# Mutations in an antibody Fv directed at PtsN

The target is the PTS IIA-like nitrogen regulatory protein PtsN from Gammaproteobacteria.

Target sequence: MKLANLLSPDCTICAAPGNSKKNILEQISVLAANKISTSSAKELLNDLIDREKLSSTGIGKGIAIPHSKIDNTEQPVAVLITTDKAVDFDAIDNKPVDIFFALFVPEDSCQQHLETLASVAKYFSDKDNSKNVRRCTSADQLYRLVANG

Starting Fv, with each chain numbered sequentially: VH: DVQLQESGPSLVKPSQTLSLTCSVTGDSITSDKWSWIRKFPGNRLEYMGYVSYSGRTDYNPSLKSRISITRDTSKNQYYLDLNSVTTEDTATYYCANYALDYWGQGTLVTVSA VL: DIVLTQSPATLSVTPGNSVSLSCRASQSVFFYLHWYQQKSHESPRLLIKAARQRMSGIPSRFSGSGSGTDFTLSINSVETEDFGMYFCQQFELDFFTFGGGTKLEIK

The two are predicted to dock like this:
């Protein structure tokens, strides 16, 4: 799956305030709610928190891939946020996270969902890609970098 | 800490509805999603489904036509109803939180004529 | 639907020896697999989250490894309190599913 098909400029934030795990999930949920008509921002936030309770979506090297399911009438939505400082996110390597790629997919697309998460994890775990992502200074720059990679 | 306890009948006749209660203490039932799991003779575990904060449910497809999970936030309890049971529904039933890191003690329900 | 196959079904071991328990998924689950222990007359206990994150209070002799389709729970220097059932569980594809279990018993 191509990242450009999932991400939009209005769901991309560069250098967002890195306050807390819950705050980042709130920011993700607010952006996603603009694209998801069947769920409120609060409902999306609760779904992300519930997924984190199963295991942290922080996969190491400062990267997290928060995700949850949405109504089958919706289209997939991605949210990309980099933060101005890394956030404690209970990641598997115990390091804080500054790159967040969130994914909301319809329930009946679950298998394609995991393939997409694996591709996203691979992209951001690449040392050159993550270096370039962290150097971005604007949302437009960040969007173009990731959407064309 | 969160504690969960199952209650209900230990014997149910075929074709009847199996009804169980989970009482939750140490946390509000509105702070999590809440699960039912069963363990068959022979040690096979099956996740049955959950009820969410808002009362939305998600059920195992194999049970979807027969299962209902509900809650009562004023009593801090949630419930399992399994309709039209057969002897193959004999199992130990557990309630648990969504992350499955807090479990009740389990209750054996036998379905027998 | 996803099938988790645990092997061996029964593993007999003398205390002090080390063992490895296998869980194989019918399709990739990334890291999203838990390990549980269930002793006689007890509820399941979460040991390892997400393939390798040991839960607080779990002895260091327990460790998990693997990703994708092949996962291992290792117990170094098995102690008498370790005997019981061990289950793997995936939590990402469709609906939560459990493996068939491995019984760890004294030789």
């Amino acid at each position: 799956m191509k990242l450009a098909n999932l991400l939009s400029p209005d769901c991309t934030i560069c250098a967002a305030p890195g306050n807390s795990k819950k705050n980042i999930l709130e920011q993700i949920s607010v952006l996603a709610a603009n694209k998801i008509s069947t769920s409120s921002a609060k409902e999306l936030l609760n779904d992300l928190i519930d997924r984190e309770k199963l295991s942290s979506t922080g996969i190491g090297k400062g990267i997290a891939i928060p995700h949850s399911k949405i109504d089958n009438t919706e289209q997939p939505v991605a949210v990309l946020i980099t933060t101005d400082k890394a956030v404690d996110f209970d990641a598997i390597d115990n390091k804080p996270v500054d790159i967040f790629f969130a994914l909301f997919v319809p329930e009946d697309s679950c298998q394609q969902h995991l393939e997409t998460l694996a591709s996203v994890a691979k992209y951001f775990s690449d040392k050159d890609n993550s270096k370039n992502v962290r150097r971005c200074t604007s949302a437009d720059q960040l969007y173009r970098l990731v959407a064309n990679g | 800490d969160v504690q969960l306890q199952e209650s209900g009948p230990s014997l149910v006749k075929p074709s009847q509805t199996l009804s169980l209660t989970c009482s939750v203490t140490g946390d509000s039932i509105t702070s999590d999603k809440w699960s039912w799991i069963r363990k068959f003779p022979g040690n096979r575990l099956e996740y049955m489904g959950y009820v969410s904060y808002s009362g939305r449910t998600d059920y195992n497809p194999s049970l979807k036509s027969r299962i209902s999970i509900t809650r009562d936030t004023s009593k801090n309890q949630y419930y399992l109803d399994l309709n039209s049971v057969t002897t193959e529904d004999t199992a130990t039933y557990y309630c648990a939180n969504y992350a499955l890191d807090y479990w009740g003690q389990g209750t054996l329900v036998t379905v027998s004529a | 639907d996803i099938v988790l196959t645990q092997s061996p079904a029964t593993l007999s071991v003398t205390p002090g020896n080390s063992v490895s328990l296998s869980c194989r998924a019918s399709q990739s689950v990334f890291f999203y697999l838990h390990w549980y222990q269930q002793k006689s007359h007890e509820s399941p206990r979460l040991l390892i989250k997400a393939a390798r994150q040991r839960m607080s209070g779990i002895p260091s002799r327990f460790s998990g490894s693997g990703s994708g389709t092949d996962f291992t729970l290792s117990i170094n220097s098995v102690e008498t309190e370790d005997f019981g059932m061990y289950f793997c569980q995936q939590f990402e594809l469709d609906f939560f599913t459990f493996g068939g279990g491995t019984k760890l018993e004294i030789k």

All structures and outcomes described here are computed predictions, not measurements, and real binding may differ.

## Design 1: VL F91W

VL Phe91, in CDR-L3, rests against target Arg51, Leu54 and Ser55. Replacing it with tryptophan is expected to reduce affinity sharply relative to the starting Fv, which remains the working design. No reliable binding mode emerges, perhaps because the larger ring does not fit.

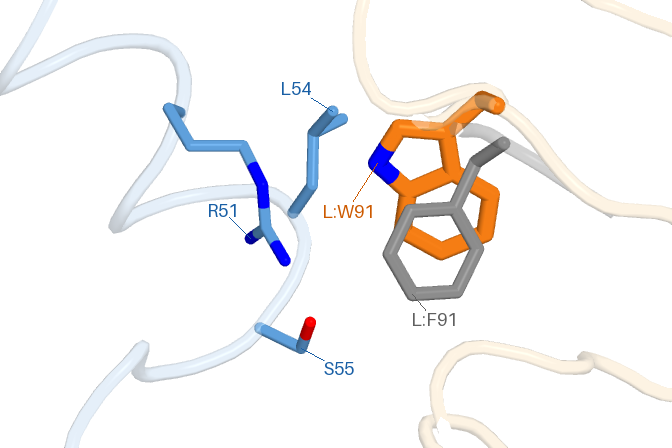
VL F91W beside target Arg51, Leu54 and Ser55, with the old side chain gray, the new one orange and target residues blue. Each close-up shows one of several predicted models, with close polar atoms joined by dashes; the text goes by what most predictions agree on, which may be fewer bonds.

## Design 2: VH Y98N, VL F91Q and VL D94L

VH Tyr98 in CDR-H3 lies against target Asp50 and Leu54, VL Phe91 also meets Leu54, and VL Asp94 makes a backbone hydrogen bond with target Lys69. This design is a far poorer predicted binder and is dropped. Its placement is uncertain, but losing two aromatic rings around Leu54 may be responsible.

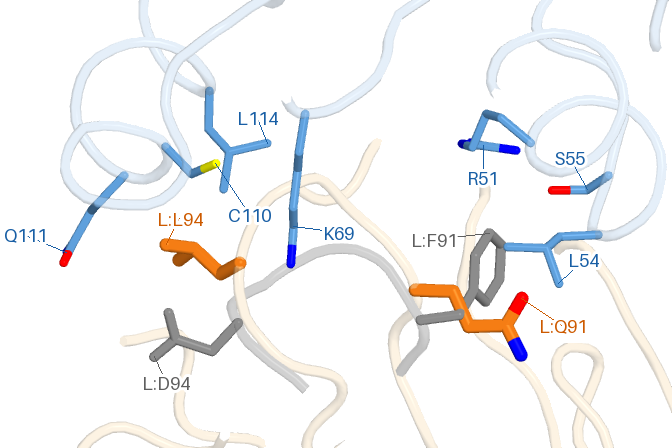
VL D94L and F91Q with target Arg51, Leu54, Lys69 and Leu114.

## Design 3: VH Y53H, VL K49T and VL R52L

VH Tyr53 in CDR-H2 hydrogen-bonds to target Asp50, framework VL Lys49 contacts target Ser55, and VL Arg52 in CDR-L2 grazes target Ile92. The combination is computed to be strongly unfavorable and is not kept. The complex is too uncertain to show which mutation is at fault.

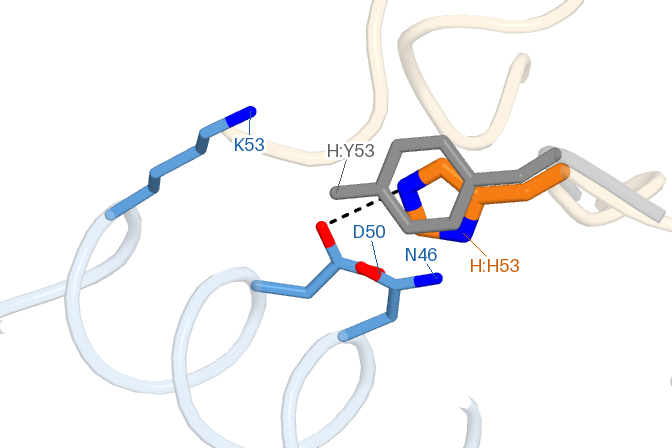
VH Y53H near target Asn46, Asp50 and Lys53.

## Design 4: VH Y98E

Here VH Tyr98, which covers target Asp50 and Leu54, changes alone. Glutamate is expected to reduce affinity greatly, so tyrosine stays. The ring's packing disappears and a negative charge now sits near Asp50, suggesting that repulsion compounds the loss of nonpolar contact.

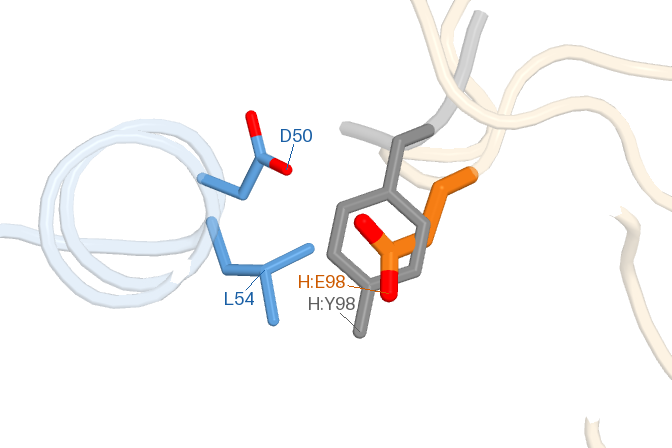
VH Y98E with target Asp50 and Leu54.

## Design 5: VL Y32F, E92S and D94E

VL Tyr32 in CDR-L1 leans on target Arg51 and His67. VL Glu92 forms a salt bridge with the former and a hydrogen bond with the latter, while VL Asp94 bonds to target Lys69. The result is a much poorer predicted binder and is discarded. No dependable pose is found, possibly because serine cannot replace the polar contacts of VL Glu92.

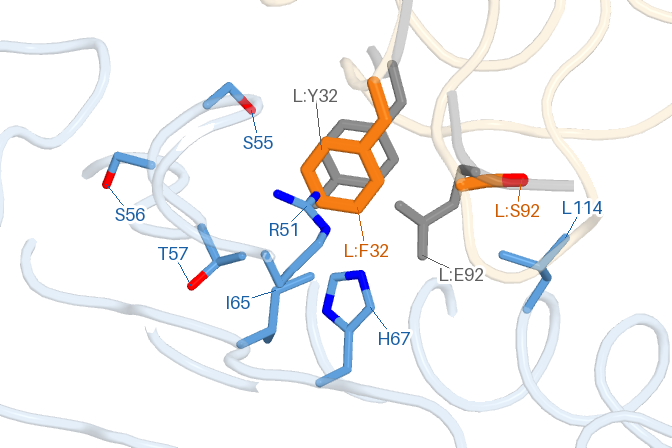
VL Y32F and E92S with target Arg51, Thr57, His67 and Leu114.

## Design 6: VH K33R

VH Lys33, in CDR-H1, forms a salt bridge with target Asp50. Arginine is expected to enhance affinity and enters the working design. It pairs with both Asp47 and Asp50, about one turn apart on a target helix. Its broad guanidinium group probably spans the two carboxylates better than lysine's amine, outweighing a lost contact between VL Tyr32 and target Arg51.

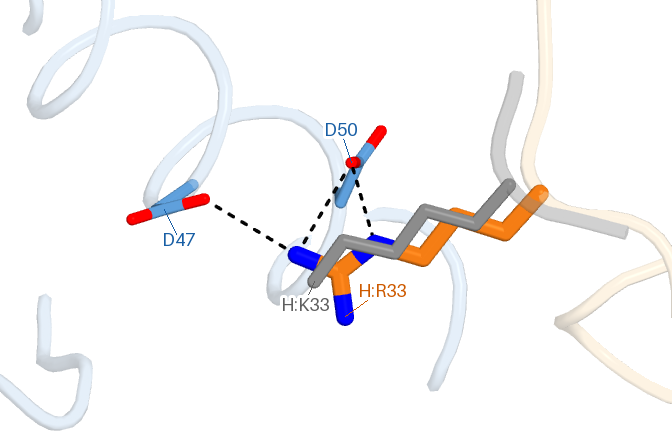
VH K33R with target Asp47 and Asp50.

## Design 7: VL A50Q, Q53V and D94L

In CDR-L2, VL Ala50 skims target Ser55 and VL Gln53 rests on target Ile92. VL Asp94 now only brushes target Lys69, Glu107 and Cys110. Together the mutations are computed to be unfavorable and are left out. VL Gln50 reaches Ser55 and VL Leu94 meets target Cys110 and Leu114, but VL Val53 loses Ile92, which may cost more than the added packing returns.

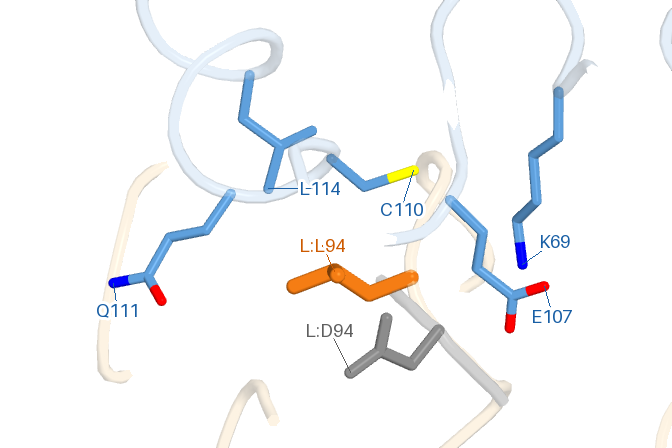
VL D94L near target Lys69, Glu107, Cys110 and Leu114.

## Design 8: VL Y32F

In the working design, VL Tyr32 sits against target His67. Removing its hydroxyl gives a better predicted binder, and the mutation is carried forward. VL Phe32 settles on target Thr57, while VH Tyr53 gains packing with target Asp50 and VL Arg52 with target Ile92. A less polar ring may seat more easily here, which also suggests that design 5 suffers from its other mutations.

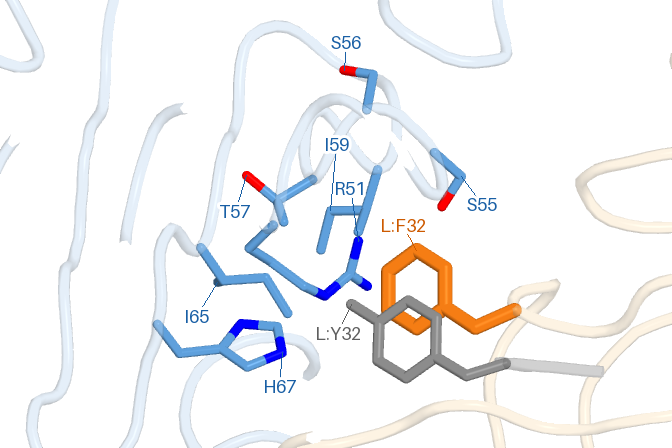
VL Y32F among target Arg51, Thr57, Ile59, Ile65 and His67.

## Design 9: VL F91D

Aspartate replaces the VL Phe91 ring that spans target Arg51, Leu54 and Ser55. This is expected to reduce affinity, and the working design is unchanged. VL Asp91 still touches Leu54 and gains a salt bridge and a backbone hydrogen bond with Arg51, but VL His34 loses its bond to the Leu54 backbone. The new polar contacts apparently fail to repay the lost packing and the cost of desolvating a charge.

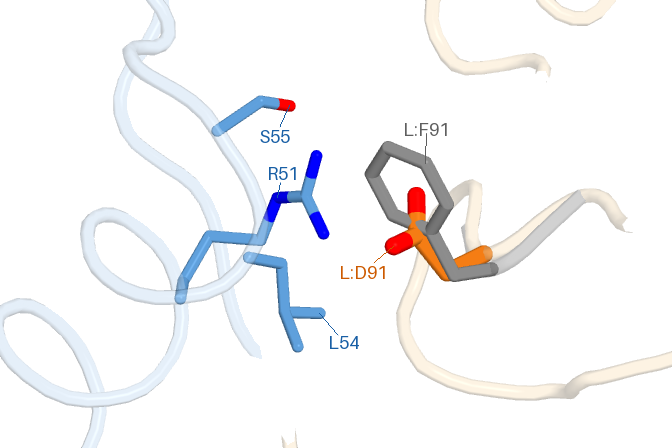
VL F91D with target Arg51, Leu54 and Ser55.

## Design 10: VH Y53F, VH A99N and VL F91V

VH Tyr53 contacts target Asn46 and Asp50, VH Ala99 lightly touches target Lys53 and Leu54, and VL Phe91 covers target Arg51, Leu54 and Ser55. Computed to be highly unfavorable, this set is rejected. VH Asn99 reaches Lys53, but VH Phe53 has no stable contact and VL Val91 retains only Leu54. Thinner packing at those two sites is a plausible cause.

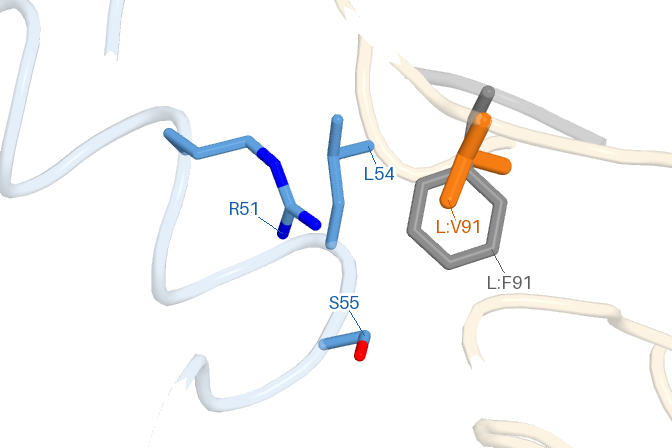
VL F91V beside target Arg51, Leu54 and Ser55.

## Design 11: VH R33Y

VH Arg33 bridges target Asp47 and Asp50. Tyrosine makes a far poorer predicted binder, so arginine is retained. The Fv can no longer be placed reliably, consistent with this acidic patch needing a positive partner.

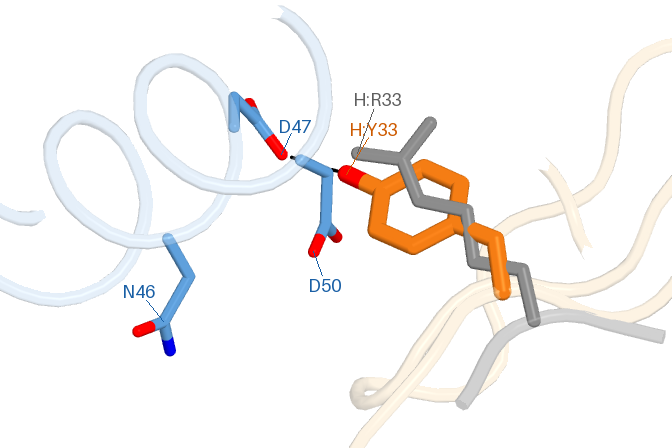
VH R33Y near target Asn46, Asp47 and Asp50.

## Design 12: VH D32I, VH Y53Q and VL F31L

VH Asp32 makes marginal contact with target Lys53, VH Tyr53 meets target Asn46 and Asp50, and VL Phe31 in CDR-L1 lies on target Ile59 and Ile92. These mutations are expected to reduce affinity and are not adopted. VH Ile32 stays peripheral, VH Gln53 keeps only the hydrogen bond to Asp50, and VL Leu31 loses Ile59. The smaller replacements for the two rings probably cover too little surface.

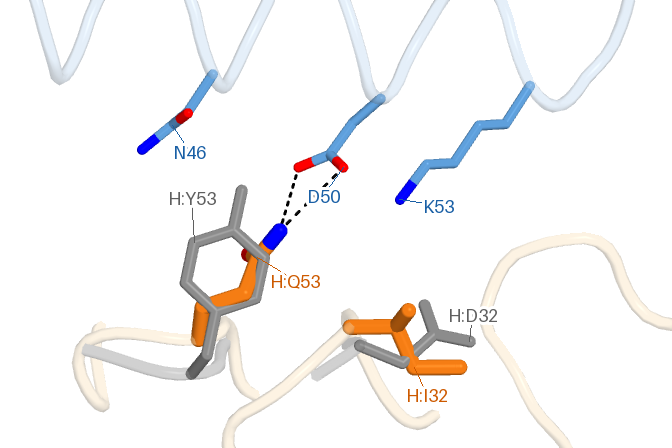
VH Y53Q and D32I with target Asn46, Asp50 and Lys53.

## Design 13: VH Y53W

VH Tyr53 lies along target Asn46 and Asp50 and hydrogen-bonds to the latter. Tryptophan leaves predicted affinity about the same, and tyrosine is kept. The indole contacts only Asn46, which suggests that the hydrogen bond is dispensable when a large ring remains.

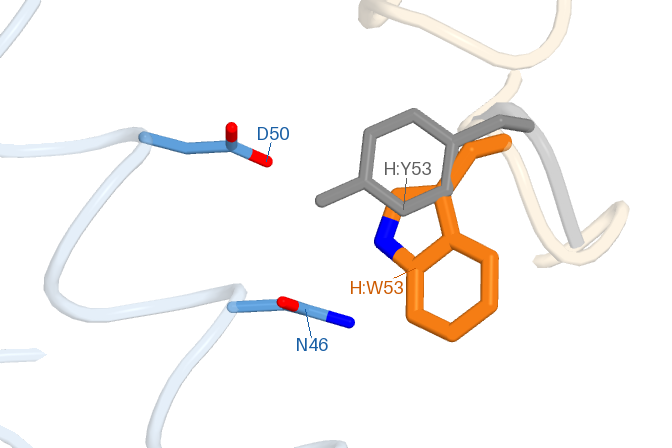
VH Y53W beside target Asn46 and Asp50.

## Design 14: VL F31H, F91D and F95Q

VL Phe31 touches target Ile59 and Ile92, VL Phe91 covers target Arg51, Leu54 and Ser55, and VL Phe95 in CDR-L3 has no lasting target contact. The combination is computed to be favorable and becomes the working design.

VL His31 keeps both isoleucine contacts and adds a hydrogen bond to the backbone of target Ser56. VL Asp91 touches Leu54, and VL Gln95 remains unengaged. VL Lys49 gains a bond to the target Lys53 backbone as VL His34 loses its bond to Leu54. Because F91D alone is unfavorable, the gain presumably depends on its companions. F31H is a plausible contributor, but no design isolates it.

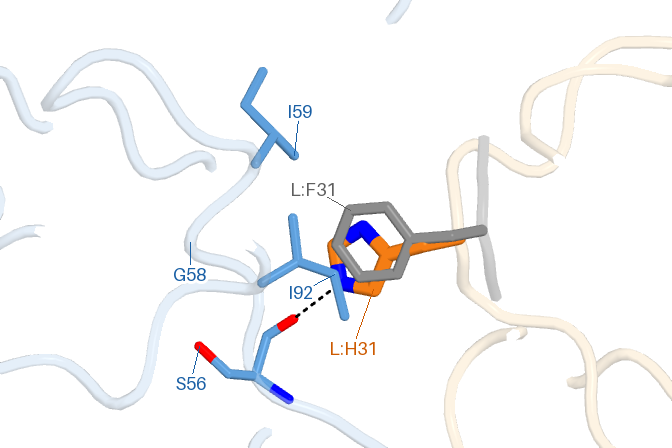
VL F31H with target Ser56, Gly58, Ile59 and Ile92.

## Design 15: VL E92R

VL Glu92 hydrogen-bonds to target His67 and rests on target Leu114. Reversing its charge yields a poorer predicted binder, so glutamate stays. VL Arg92 keeps Leu114 and bonds to its backbone but gives up His67, and contacts shift across both chains. The lost bond, or a positive charge near target Arg51, may explain the decline.

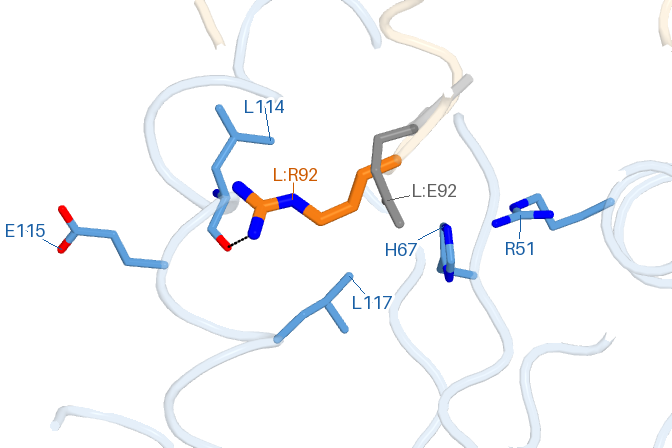
VL E92R near target Arg51, His67 and Leu114.

## Design 16: VH Y53F, VL F30I and VL L93N

VH Tyr53 touches target Asn46. VL Phe30 fits against target Ile65, Leu117, Ala118 and Ala121, and VL Leu93 against target His67, Lys69, Val105, Cys110 and Leu114. The mutations are expected to reduce affinity and are set aside. VH Phe53 disengages, VL Ile30 holds only Leu117 and Ala118, and VL Asn93 only Leu114. Poorer filling of this largely hydrophobic surface is the likely reason.

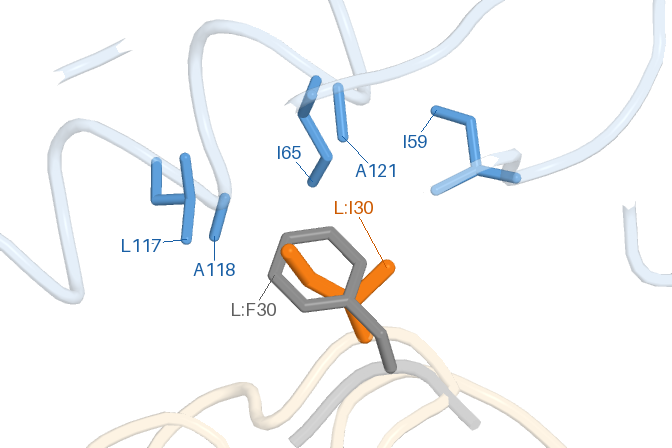
VL F30I among target Ile59, Ile65, Leu117, Ala118 and Ala121.

## Design 17: VH S31T

VH Ser31, in CDR-H1, makes a backbone hydrogen bond with target Lys53. Threonine is computed to be roughly neutral and is not taken up. The bond persists, probably because it depends little on the side chain.

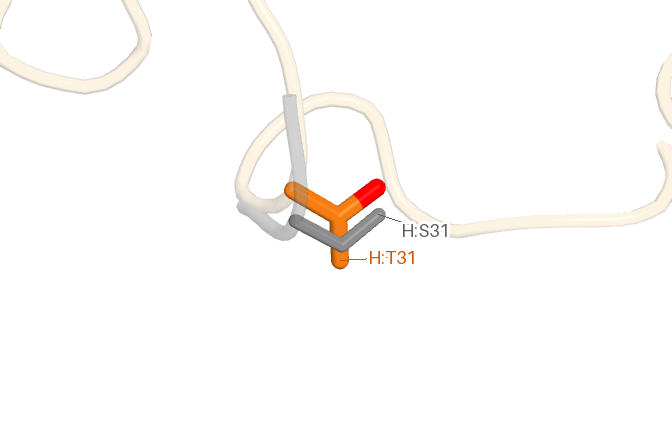
VH S31T, with no target residue near enough to be drawn.

## The final design

The best design overall is design 14, which carries VH K33R and VL F31H, Y32F, F91D and F95Q. It is a far better predicted binder than the starting Fv, and its interface is modelled with confidence.

Final sequence: VH: DVQLQESGPSLVKPSQTLSLTCSVTGDSITSDRWSWIRKFPGNRLEYMGYVSYSGRTDYNPSLKSRISITRDTSKNQYYLDLNSVTTEDTATYYCANYALDYWGQGTLVTVSA VL: DIVLTQSPATLSVTPGNSVSLSCRASQSVFHFLHWYQQKSHESPRLLIKAARQRMSGIPSRFSGSGSGTDFTLSINSVETEDFGMYFCQQDELDQFTFGGGTKLEIK

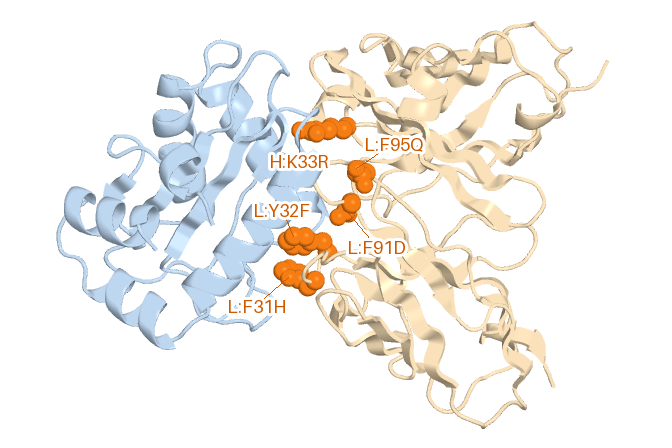
The whole final complex, with the target pale blue, the Fv pale orange and the mutated side chains as orange spheres.

## What PtsN wants from a binder

Along the target helix, the predictions favor arginine at VH 33 to engage both Asp47 and Asp50, and tyrosine at VH 98 to cover Asp50 and Leu54. Tyrosine and tryptophan serve about equally at VH 53, as do serine and threonine at VH 31.

In VL, they favor phenylalanine at 32 against target Thr57 and glutamate at 92 for target His67. Evidence from combined mutations also supports phenylalanine at VL 30 and leucine at VL 93 on the hydrophobic surface, and histidine at VL 31 to pair packing with a hydrogen bond.

The predictions argue against an acid at VH 98, tyrosine at VH 33 and arginine at VL 92. VL 91 calls for care: tryptophan is strongly disfavored, and aspartate is accepted only alongside other mutations. New contacts do not assure a predicted gain when existing packing is given up to make them.